# Shaping an antibody against a YCII-related domain

A methionine, with its long, flexible, sulfur-bearing side chain, sits just ahead of a proline on a helical stretch of our target, a bacterial YCII-related domain-containing protein. The site combines this helical surface with a short strand.

Target sequence: MKEYLLLFRNLSGENNYILTPQDMAEDMPAWQSWIGNIAMQGKLISTQPIEYEGKIVSNQGINQCPDKTESNLLVAGYLICKADDLTEVEGWSKNCPILKYPHGSVEIRPIIPFPNN

The binder is an antibody Fv, with VH and VL each numbered sequentially.

Starting design: VH: EVQLVESGAEVKKPGSSVKVSCKASGDFFRLYLFSWVRQAPGQGLEWMGGIVPFFGTANYAQKFQGRVTITADESTSTAYMELSSLRSEDTAVYYCARKLYFVPPESPESYGSEVWGQGTTVTVSS VL: QSALTQPASVSGSLGQSVTISCTGSSSDIKNLIYVSWYQQHPGKAPNLMIYDTNRASGVSNRFSGSKSGNTASLTISGLQAEDEADYYCSSYAGFIVIVFGGGTKLTVL

The two are predicted to dock like this:
Amino acid sequence: MKEYLLLFRNLSGENNYILTPQDMAEDMPAWQSWIGNIAMQGKLISTQPIEYEGKIVSNQGINQCPDKTESNLLVAGYLICKADDLTEVEGWSKNCPILKYPHGSVEIRPIIPFPNN
Amino acid sequence: EVQLVESGAEVKKPGSSVKVSCKASGDFFRLYLFSWVRQAPGQGLEWMGGIVPFFGTANYAQKFQGRVTITADESTSTAYMELSSLRSEDTAVYYCARKLYFVPPESPESYGSEVWGQGTTVTVSS
Amino acid sequence: QSALTQPASVSGSLGQSVTISCTGSSSDIKNLIYVSWYQQHPGKAPNLMIYDTNRASGVSNRFSGSKSGNTASLTISGLQAEDEADYYCSSYAGFIVIVFGGGTKLTVL
């Protein structure tokens, strides 16, 4: 099986993105169900929510992320899974809870294996 | 037939710590939410915190933040709760409970997956 | 504090019905999320009765659960002596965070 990285993106919290404990509690049953379908197949490797505040380090220096003066599409979480092909992962992703939000998306990236184990 | 077996009763002095274990039988240990719930004599149930071993990081009720540590050992299928700086009001029965975390909430798997330990009595007295 | 509010006690006569309420009582709990109901007899661990609005396996159909927004209810019809117990509701309050209500003592008269 190949490994895939899924990146869940949405607008920052100031645009009604879920960041409160109550918002997380209300969304979590859908996430539990969706992630659980992958996990019960033995195909879940790792998943975590991501805080929307962070930093960007580049050749030009260190910048805050998000830019507080604008709406930002940010990575709100990730998932790493195994699957037979991209079509299987695409099929799961169509039911991802993030898609209930107008700006929510799932980006699917095949992972290049590192030869070490 | 899944069981949660907790460690035996403990008598502790104020200011000390207690660590209660909860050994789970069955498969999929890492996919369960393990919760620690206590009940003081004549009082209600209090959720202290929980862990899904898959995530590796525990969450705690605000009341216990800073005094409780919850861990899980996948190799022994055992969850642990350690409560430090014990006071007389920490005298209680300490339950572990689990339920499958990664299931649809209305599914038969959700109903049938909840199991409680027998409870561990911790007595704090000087 | 984040909490669920239950009446401290309720009572009813044999054969009657009682209803126990559970209401979110903090600004952090605006809606109840997958409410569960537990029955606890003295000296015993809690026993799951209702999961969301569904009866747990082996639970009598005299027990029913409902919810609307920030309030859930447990209704016990045809009261029997063995129904005398403490009853607790619970709800999610975060990622894996759960809260319990304060409990309700049911007395069967």
């Amino acid at each position: 099986m190949k490994e895939y990285l899924l990146l869940f993106r949405n607008l920052s919290g100031e645009n009604n993105y879920i960041l409160t404990p109550q918002d997380m509690a209300e969304d979590m049953p859908a996430w539990q169900s969706w992630i659980g379908n992958i996990a019960m197949q033995g195909k879940l490797i790792s998943t975590q929510p991501i805080e929307y505040e962070g930093k960007i380090v580049s050749n030009q220096g260190i910048n805050q992320c998000p830019d507080k003066t604008e709406s930002n599409l940010l990575v709100a979480g990730y998932l790493i899974c195994k699957a037979d092909d991209l079509t299987e992962v695409e099929g799961w992703s169509k039911n991802c809870p993030i898609l209930k939000y107008p700006h929510g998306s799932v980006e699917i990236r095949p992972i290049i294996p590192f030869p070490n184990n | 037939e899944v069981q949660l077996v907790e460690s035996g009763a403990e008598v502790k002095k104020p200011g000390s710590s207690v660590k209660v274990s909860c050994k789970a039988s069955g498969d999929f240990f890492r996919l369960y939410l393990f919760s620690w719930v206590r009940q003081a004599p004549g009082q209600g149930l209090e959720w202290m915190g929980g862990i899904v071993p898959f995530f590796g990081t525990a969450n705690y009720a605000q009341k216990f933040q800073g005094r409780v540590t919850i861990t899980a050992d996948e190799s022994t299928s055992t969850a642990y709760m350690e409560l430090s700086s014990l006071r007389s009001e920490d005298t209680a029965v300490y339950y572990c409970a689990r339920k499958l975390y990664f299931v649809p909430p209305e599914s038969p798997e959700s109903y049938g997956s909840e199991v409680w330990g027998q409870g561990t009595t911790v007595t704090v007295s000087s | 504090q984040s909490a669920l509010t239950q009446p401290a006690s309720v009572s009813g006569s044999l054969g009657q019905s009682v209803t126990i309420s559970c209401t979110g009582s903090s600004s952090d709990i605006k809606n109840l999320i997958y409410v569960s109901w537990y029955q606890q007899h003295p000296g015993k661990a809690p026993n799951l009765m209702i999961y969301d609005t569904n009866r747990a396996s082996g639970v009598s159909n005299r027990f029913s659960g409902s919810k609307s927004g920030n309030t859930a209810s447990l209704t016990i019809s045809g009261l029997q002596a063995e129904d005398e117990a403490d009853y607790y509701c619970s709800s999610y309050a975060g990622f894996i965070v759960i809260v319990f209500g304060g409990g309700t003592k049911l007395t069967v008269l």

Every structure and binding outcome here is predicted by computation, and none is measured. Each design is compared with the baseline, the best design so far.

## 1. VH Pro105Glu

VH Pro105 lies in CDR-H3. Its contacts are unknown, because the starting design has no reliable pose. Pro105Glu greatly strengthens predicted binding and becomes the baseline.

The backbone of Glu105 hydrogen-bonds to target Ser33 and Asn37. Proline lacks an amide hydrogen and restricts the backbone, so its removal may matter more than the added charge.

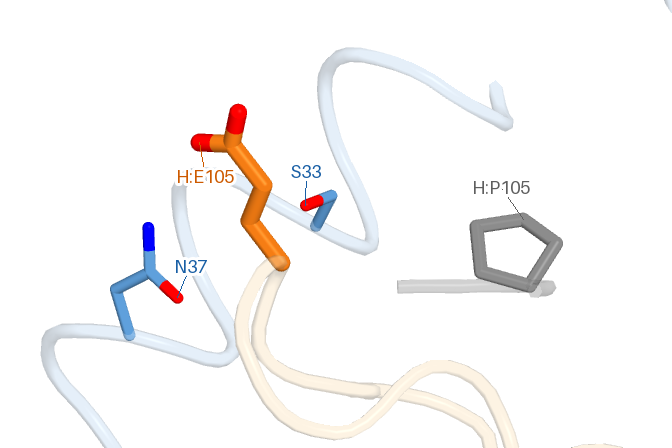
VH Pro105Glu near target Ser33 and Asn37, with the old binder laid onto the new pose (old side chain gray, new orange, target residues blue). Here and below, any dashes link polar atoms that lie close in one sampled model; the discussion ignores those that don't recur across predictions.

## 2. VL Ala93Met

VL Ala93, in CDR-L3, grazes target Pro21, Gln22 and Ala25. The Ala93Met variant shows essentially unchanged predicted binding, so alanine stays.

Methionine makes the same light contacts, suggesting that its extra length finds no pocket to fill.

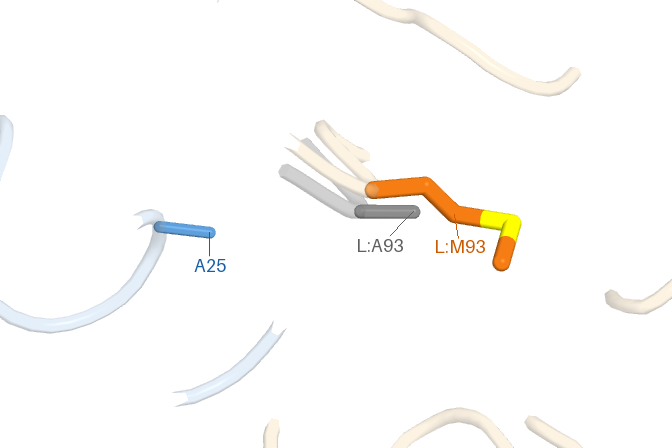
VL Ala93Met beside target Ala25.

## 3. VH Pro104Leu

VH Pro104, in CDR-H3, rests against target Asn37 and Met40. The takeaway for Pro104Leu is that predicted binding deteriorates, and proline is retained.

Leucine reaches both residues too, so the contacts do not explain the loss. Proline's rigidity may help shape the loop here.

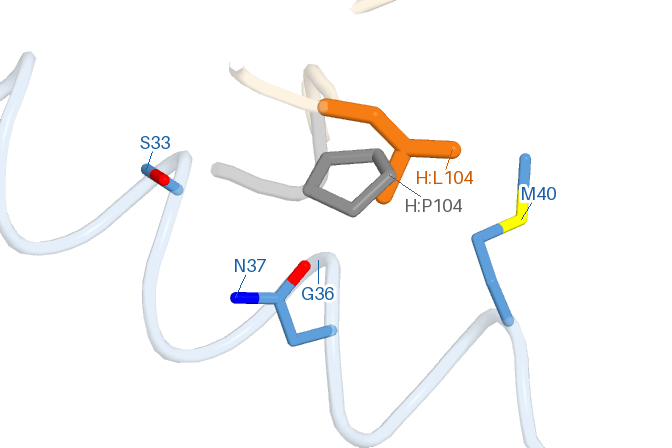
VH Pro104Leu with target Ser33, Gly36, Asn37 and Met40.

## 4. VH Phe102Asn

VH Phe102, also in CDR-H3, packs against target Ile35. With Phe102Asn introduced, predicted affinity falls sharply, and the baseline stands.

The variant cannot be placed confidently on the target. A small polar amide is probably a poor substitute for an aromatic ring against isoleucine.

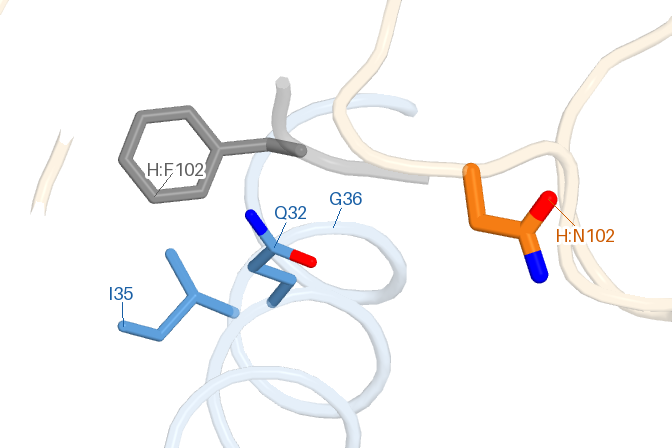
VH Phe102Asn laid onto the baseline pose, with target Gln32, Ile35 and Gly36.

## 5. VH Tyr101Asn

Next door, VH Tyr101 lies against target Met28 and Gln32. The complex bearing Tyr101Asn is predicted to be far looser, so tyrosine stays.

No dependable pose emerges. Asparagine presumably lacks the broad surface that the ring offers to methionine.

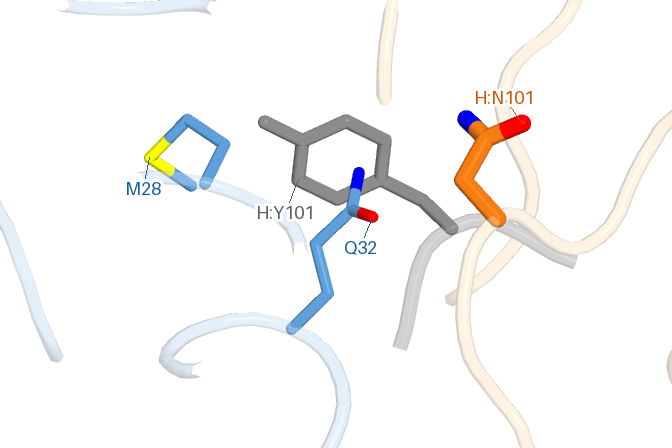
VH Tyr101Asn laid onto the baseline pose, with target Met28 and Gln32.

## 6. VH Glu106Gln

VH Glu106, in CDR-H3, only brushes target Asn37. The modelled interface with Glu106Gln is far worse than the baseline's, and the mutation is dropped.

The pose becomes uncertain, which so slight a contact does not explain. Glutamine keeps the size but loses the charge, so that charge may support the loop's conformation or act at longer range.

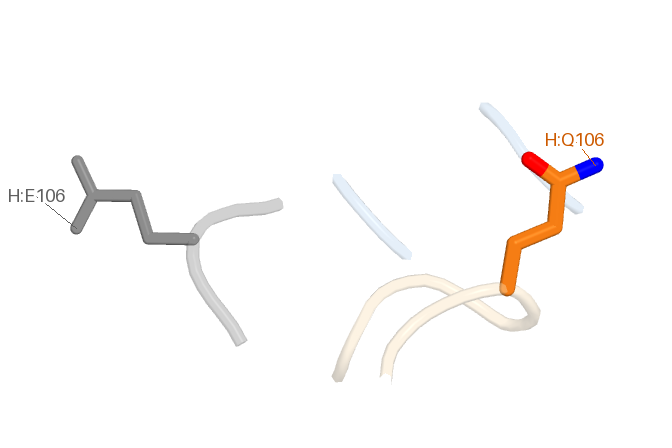
VH Glu106Gln laid onto the baseline pose, with no target residue close enough to draw.

## 7. VL Ile33Ala and Phe95Met

VL Ile33, in CDR-L1, covers target Ala25, Glu26 and Pro29, while VL Phe95, in CDR-L3, meets target Met24, Met28 and Pro49. Together, Ile33Ala and Phe95Met weaken predicted binding, and neither is kept.

Ala33 retains only Ala25, and Met95 loses Met28. Reduced packing is the likely cause, though this design alone cannot apportion the loss.

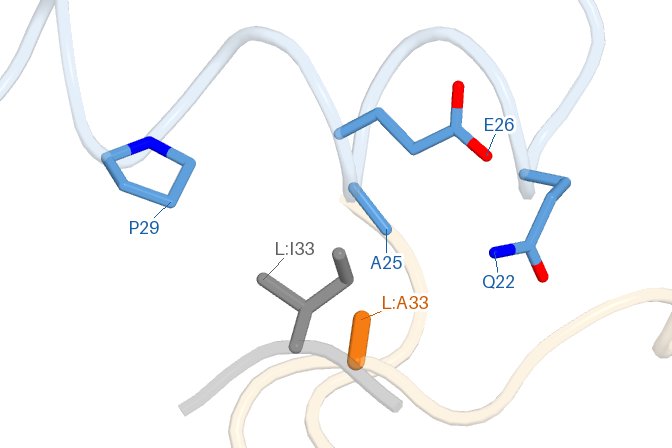
VL Ile33Ala with target Gln22, Ala25, Glu26 and Pro29.

## 8. VL Asn31Thr

VL Asn31, in CDR-L1, hydrogen-bonds to target Glu26 and, through its backbone, to Gln22. The Asn31Thr variant shows about the same predicted binding, leaving the baseline in place.

Threonine loses both bonds and merely skims Glu26. These bonds may bring little net benefit, since water can also satisfy exposed polar groups.

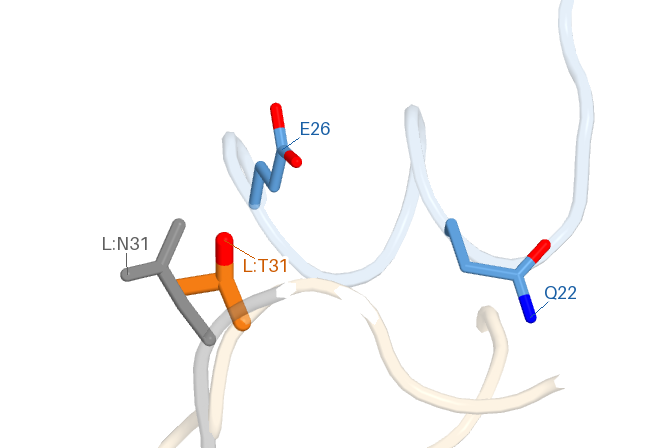
VL Asn31Thr with target Gln22 and Glu26.

## 9. VH Phe54Asn and Ser110Leu

VH Phe54, in CDR-H2, lies along target Leu44, Ile45, Ser46 and Thr47. VH Ser110, in CDR-H3, has no consistent target contact. For Phe54Asn with Ser110Leu, predicted binding improves, and both enter the baseline.

Asn54 hydrogen-bonds to the backbone of Thr47 on the target strand, while Leu110 has no lasting contact either. The gain could reflect a better fit at the strand, an indirect effect on CDR-H3, or both.

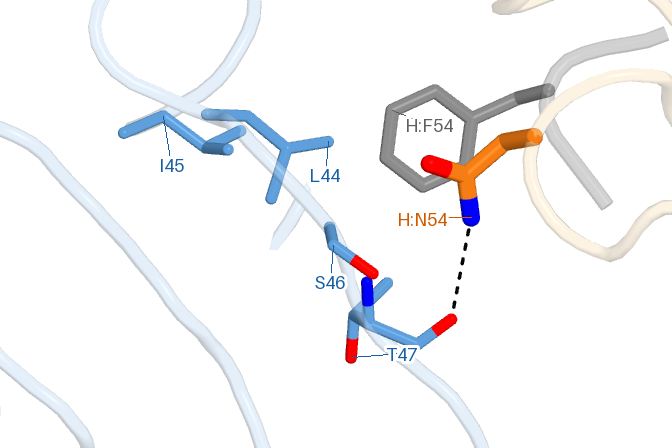
VH Phe54Asn with target Leu44 through Thr47.

## 10. VL Phe95Met

VL Phe95 contacts target Met24, Met28 and Pro49. With Phe95Met introduced alone, predicted affinity holds steady, and phenylalanine stays.

Met95 keeps Met24 and Pro49 but loses Met28, and VL Ile33 loses target Pro29. This tolerance points to Ile33Ala as the costly mutation in design 7, although the baseline has since changed.

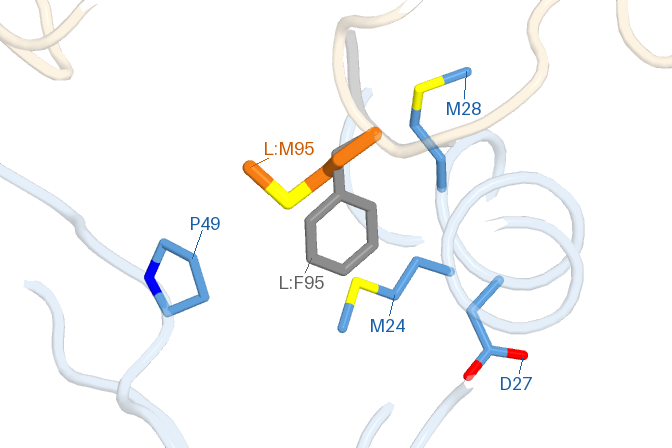
VL Phe95Met with target Met24, Asp27, Met28 and Pro49.

## 11. VH Tyr111Arg

VH Tyr111, in CDR-H3, hydrogen-bonds to target Gln32. The complex bearing Tyr111Arg is predicted to be tighter, and the mutation is carried forward.

Arginine bonds to the same glutamine, so the contacts leave the gain unexplained.

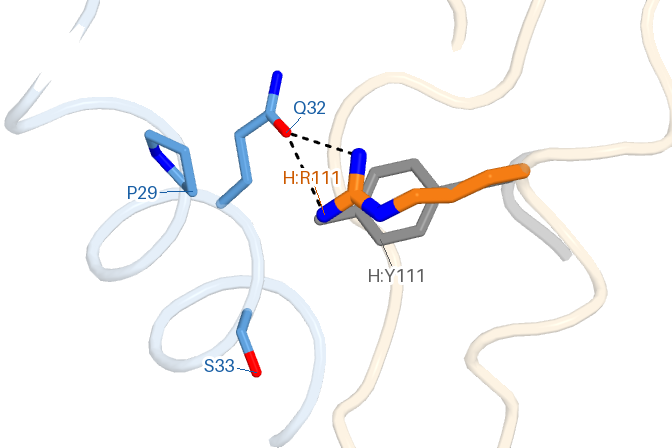
VH Tyr111Arg with target Pro29, Gln32 and Ser33.

## 12. VL Ile33Tyr

VL Ile33 sits against target Ala25, Glu26 and Pro29. The modelled interface with Ile33Tyr is about as good as the baseline's, so isoleucine remains.

Tyrosine keeps Ala25 and Glu26. Elsewhere, VH Val103 gains a backbone-to-backbone hydrogen bond with target Gln32, and VH Pro104 gains packing against target Asn37. Meanwhile, VH Tyr101 loses target Met28, and VL Asn31 loses its bond to target Glu26. These shifts may roughly cancel.

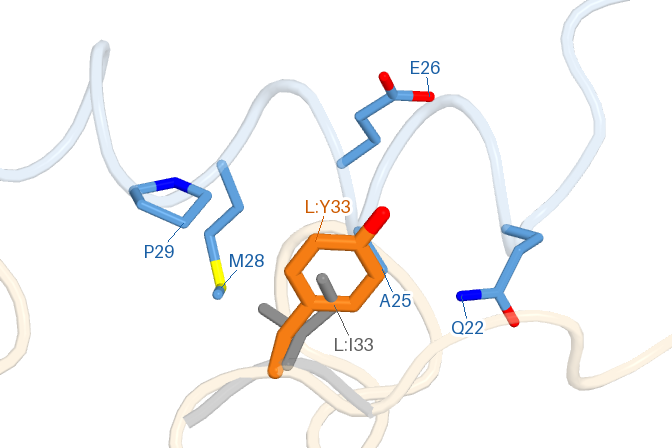
VL Ile33Tyr with target Ala25, Glu26 and Pro29.

## 13. VH Phe102Ile

The ring of VH Phe102 leans on target Ile35. Phe102Ile greatly weakens predicted binding and is discarded.

Isoleucine still meets Ile35 and adds target Gly36, but VH Phe55 loses its packing against target Gln48. Taken with design 4, this suggests that hydrophobicity alone is insufficient and the ring's size or flatness matters.

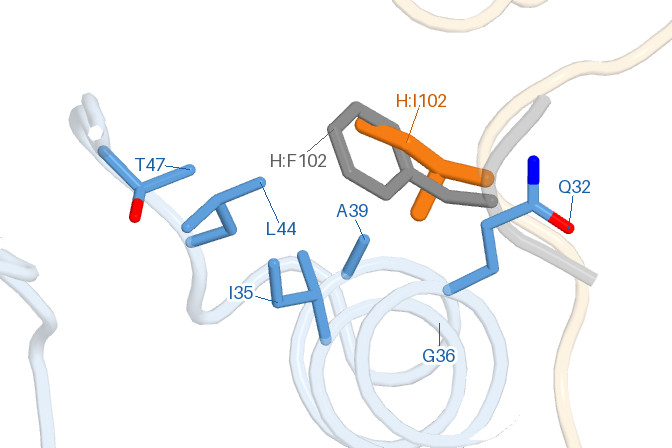
VH Phe102Ile with target Ile35, Gly36 and nearby residues.

## 14. VH Val103Pro

VH Val103, in CDR-H3, lightly touches target Gln32, Ser33 and Gly36. The Val103Pro variant shows reduced predicted binding, so valine stays.

The contacts are unchanged and offer no explanation. Proline may constrain the backbone unfavorably where it passes the helix.

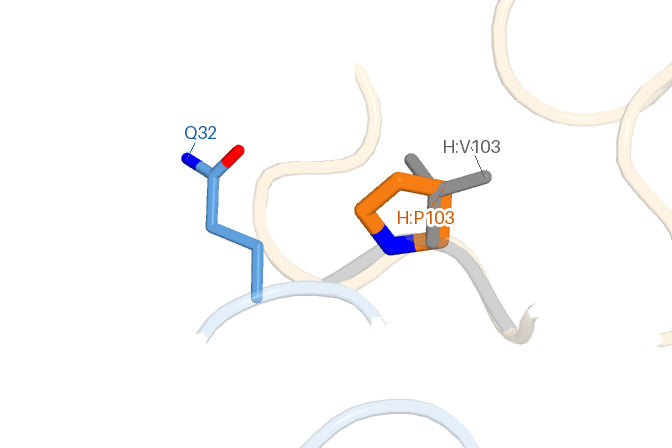
VH Val103Pro beside target Gln32.

## 15. VL Tyr92Trp

VL Tyr92, in CDR-L3, presses against target Met28. The takeaway for Tyr92Trp is that predicted binding holds steady, and the baseline is unchanged.

Tryptophan also meets Met28, so either aromatic side chain appears to serve.

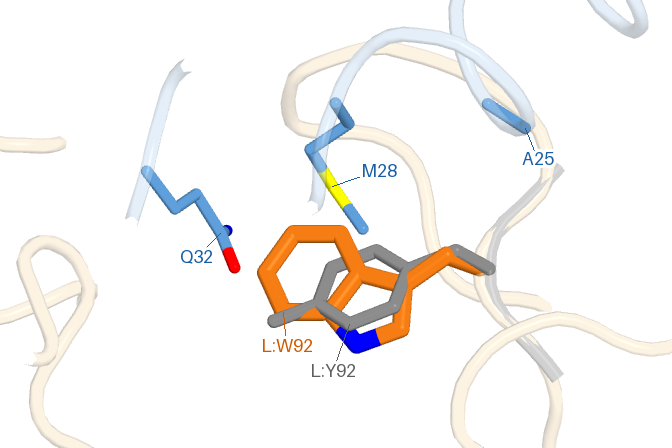
VL Tyr92Trp with target Ala25, Met28 and Gln32.

## 16. VH Arg111Asn

VH Arg111 hydrogen-bonds to target Gln32. With Arg111Asn introduced, predicted affinity stays about level, and arginine is retained.

Asn111 makes no persistent target contact. The gain in design 11 may therefore owe more to removing tyrosine than to arginine's charge or hydrogen bond.

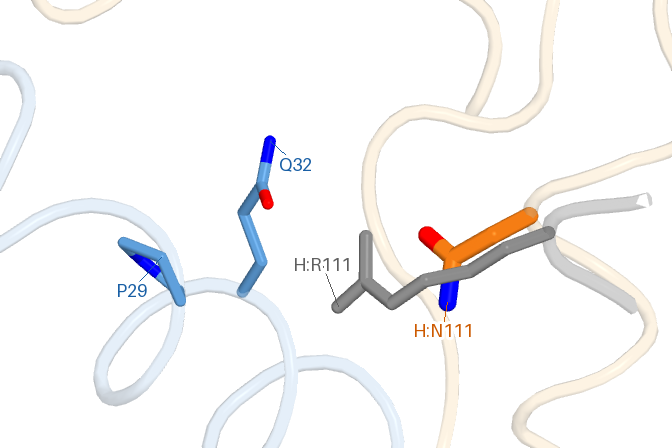
VH Arg111Asn with target Pro29 and Gln32.

## 17. VH Asn54Leu

In the current baseline, VH Asn54 only grazes target Leu44 through Gln48. The complex bearing Asn54Leu is predicted to be tighter, and leucine is kept.

Leu54 touches that stretch just as lightly, but VH Arg30, in CDR-H1, gains a hydrogen bond to the backbone of target Leu44. The benefit may be indirect, arising from how neighboring loops settle against the target.

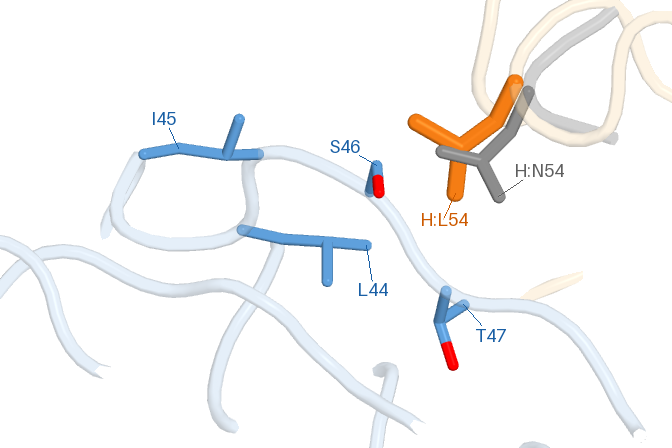
VH Asn54Leu with target Leu44 through Thr47.

## What this target wants

Design 17 is the best overall, with a confident modelled interface and far better predicted binding than the start. Its net mutations are all in VH: Phe54Leu, Pro105Glu, Ser110Leu and Tyr111Arg.

Final design: VH: EVQLVESGAEVKKPGSSVKVSCKASGDFFRLYLFSWVRQAPGQGLEWMGGIVPLFGTANYAQKFQGRVTITADESTSTAYMELSSLRSEDTAVYYCARKLYFVPEESPELRGSEVWGQGTTVTVSS VL: QSALTQPASVSGSLGQSVTISCTGSSSDIKNLIYVSWYQQHPGKAPNLMIYDTNRASGVSNRFSGSKSGNTASLTISGLQAEDEADYYCSSYAGFIVIVFGGGTKLTVL

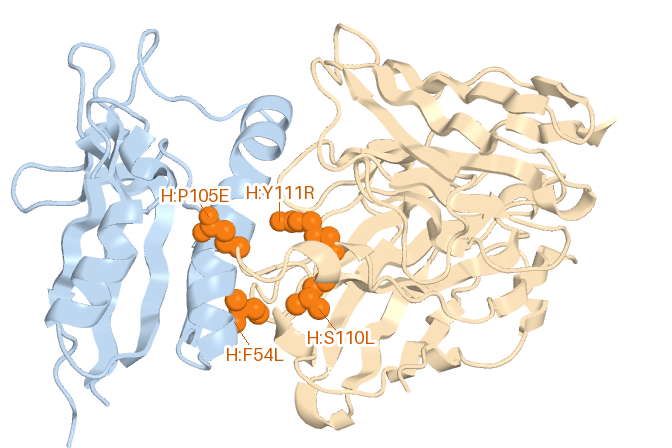
The final complex, with the target pale blue, the binder pale orange and side chains that differ from the start as orange spheres.

The predictions favor an aromatic core in CDR-H3, with VH Tyr101 against target Met28 and Gln32, and VH Phe102 against target Ile35. They also favor proline at VH 104 against target Met40, a backbone at VH 105 able to bond to target Asn37, and glutamate at VH 106.

Along the target strand, VH Arg30 bonds to the backbone and VH Phe55 covers Thr47 and Gln48, though neither binder residue is varied here. Leucine is preferred to asparagine at VH 54.

VL appears more forgiving, accepting isoleucine or tyrosine at 33, tyrosine or tryptophan at 92, and phenylalanine or methionine at 95.

The predictions disfavor losing either core ring, neutralizing VH Glu106, proline at VH 103 or 105, tyrosine at VH 111 and, less certainly, a small side chain at VL 33.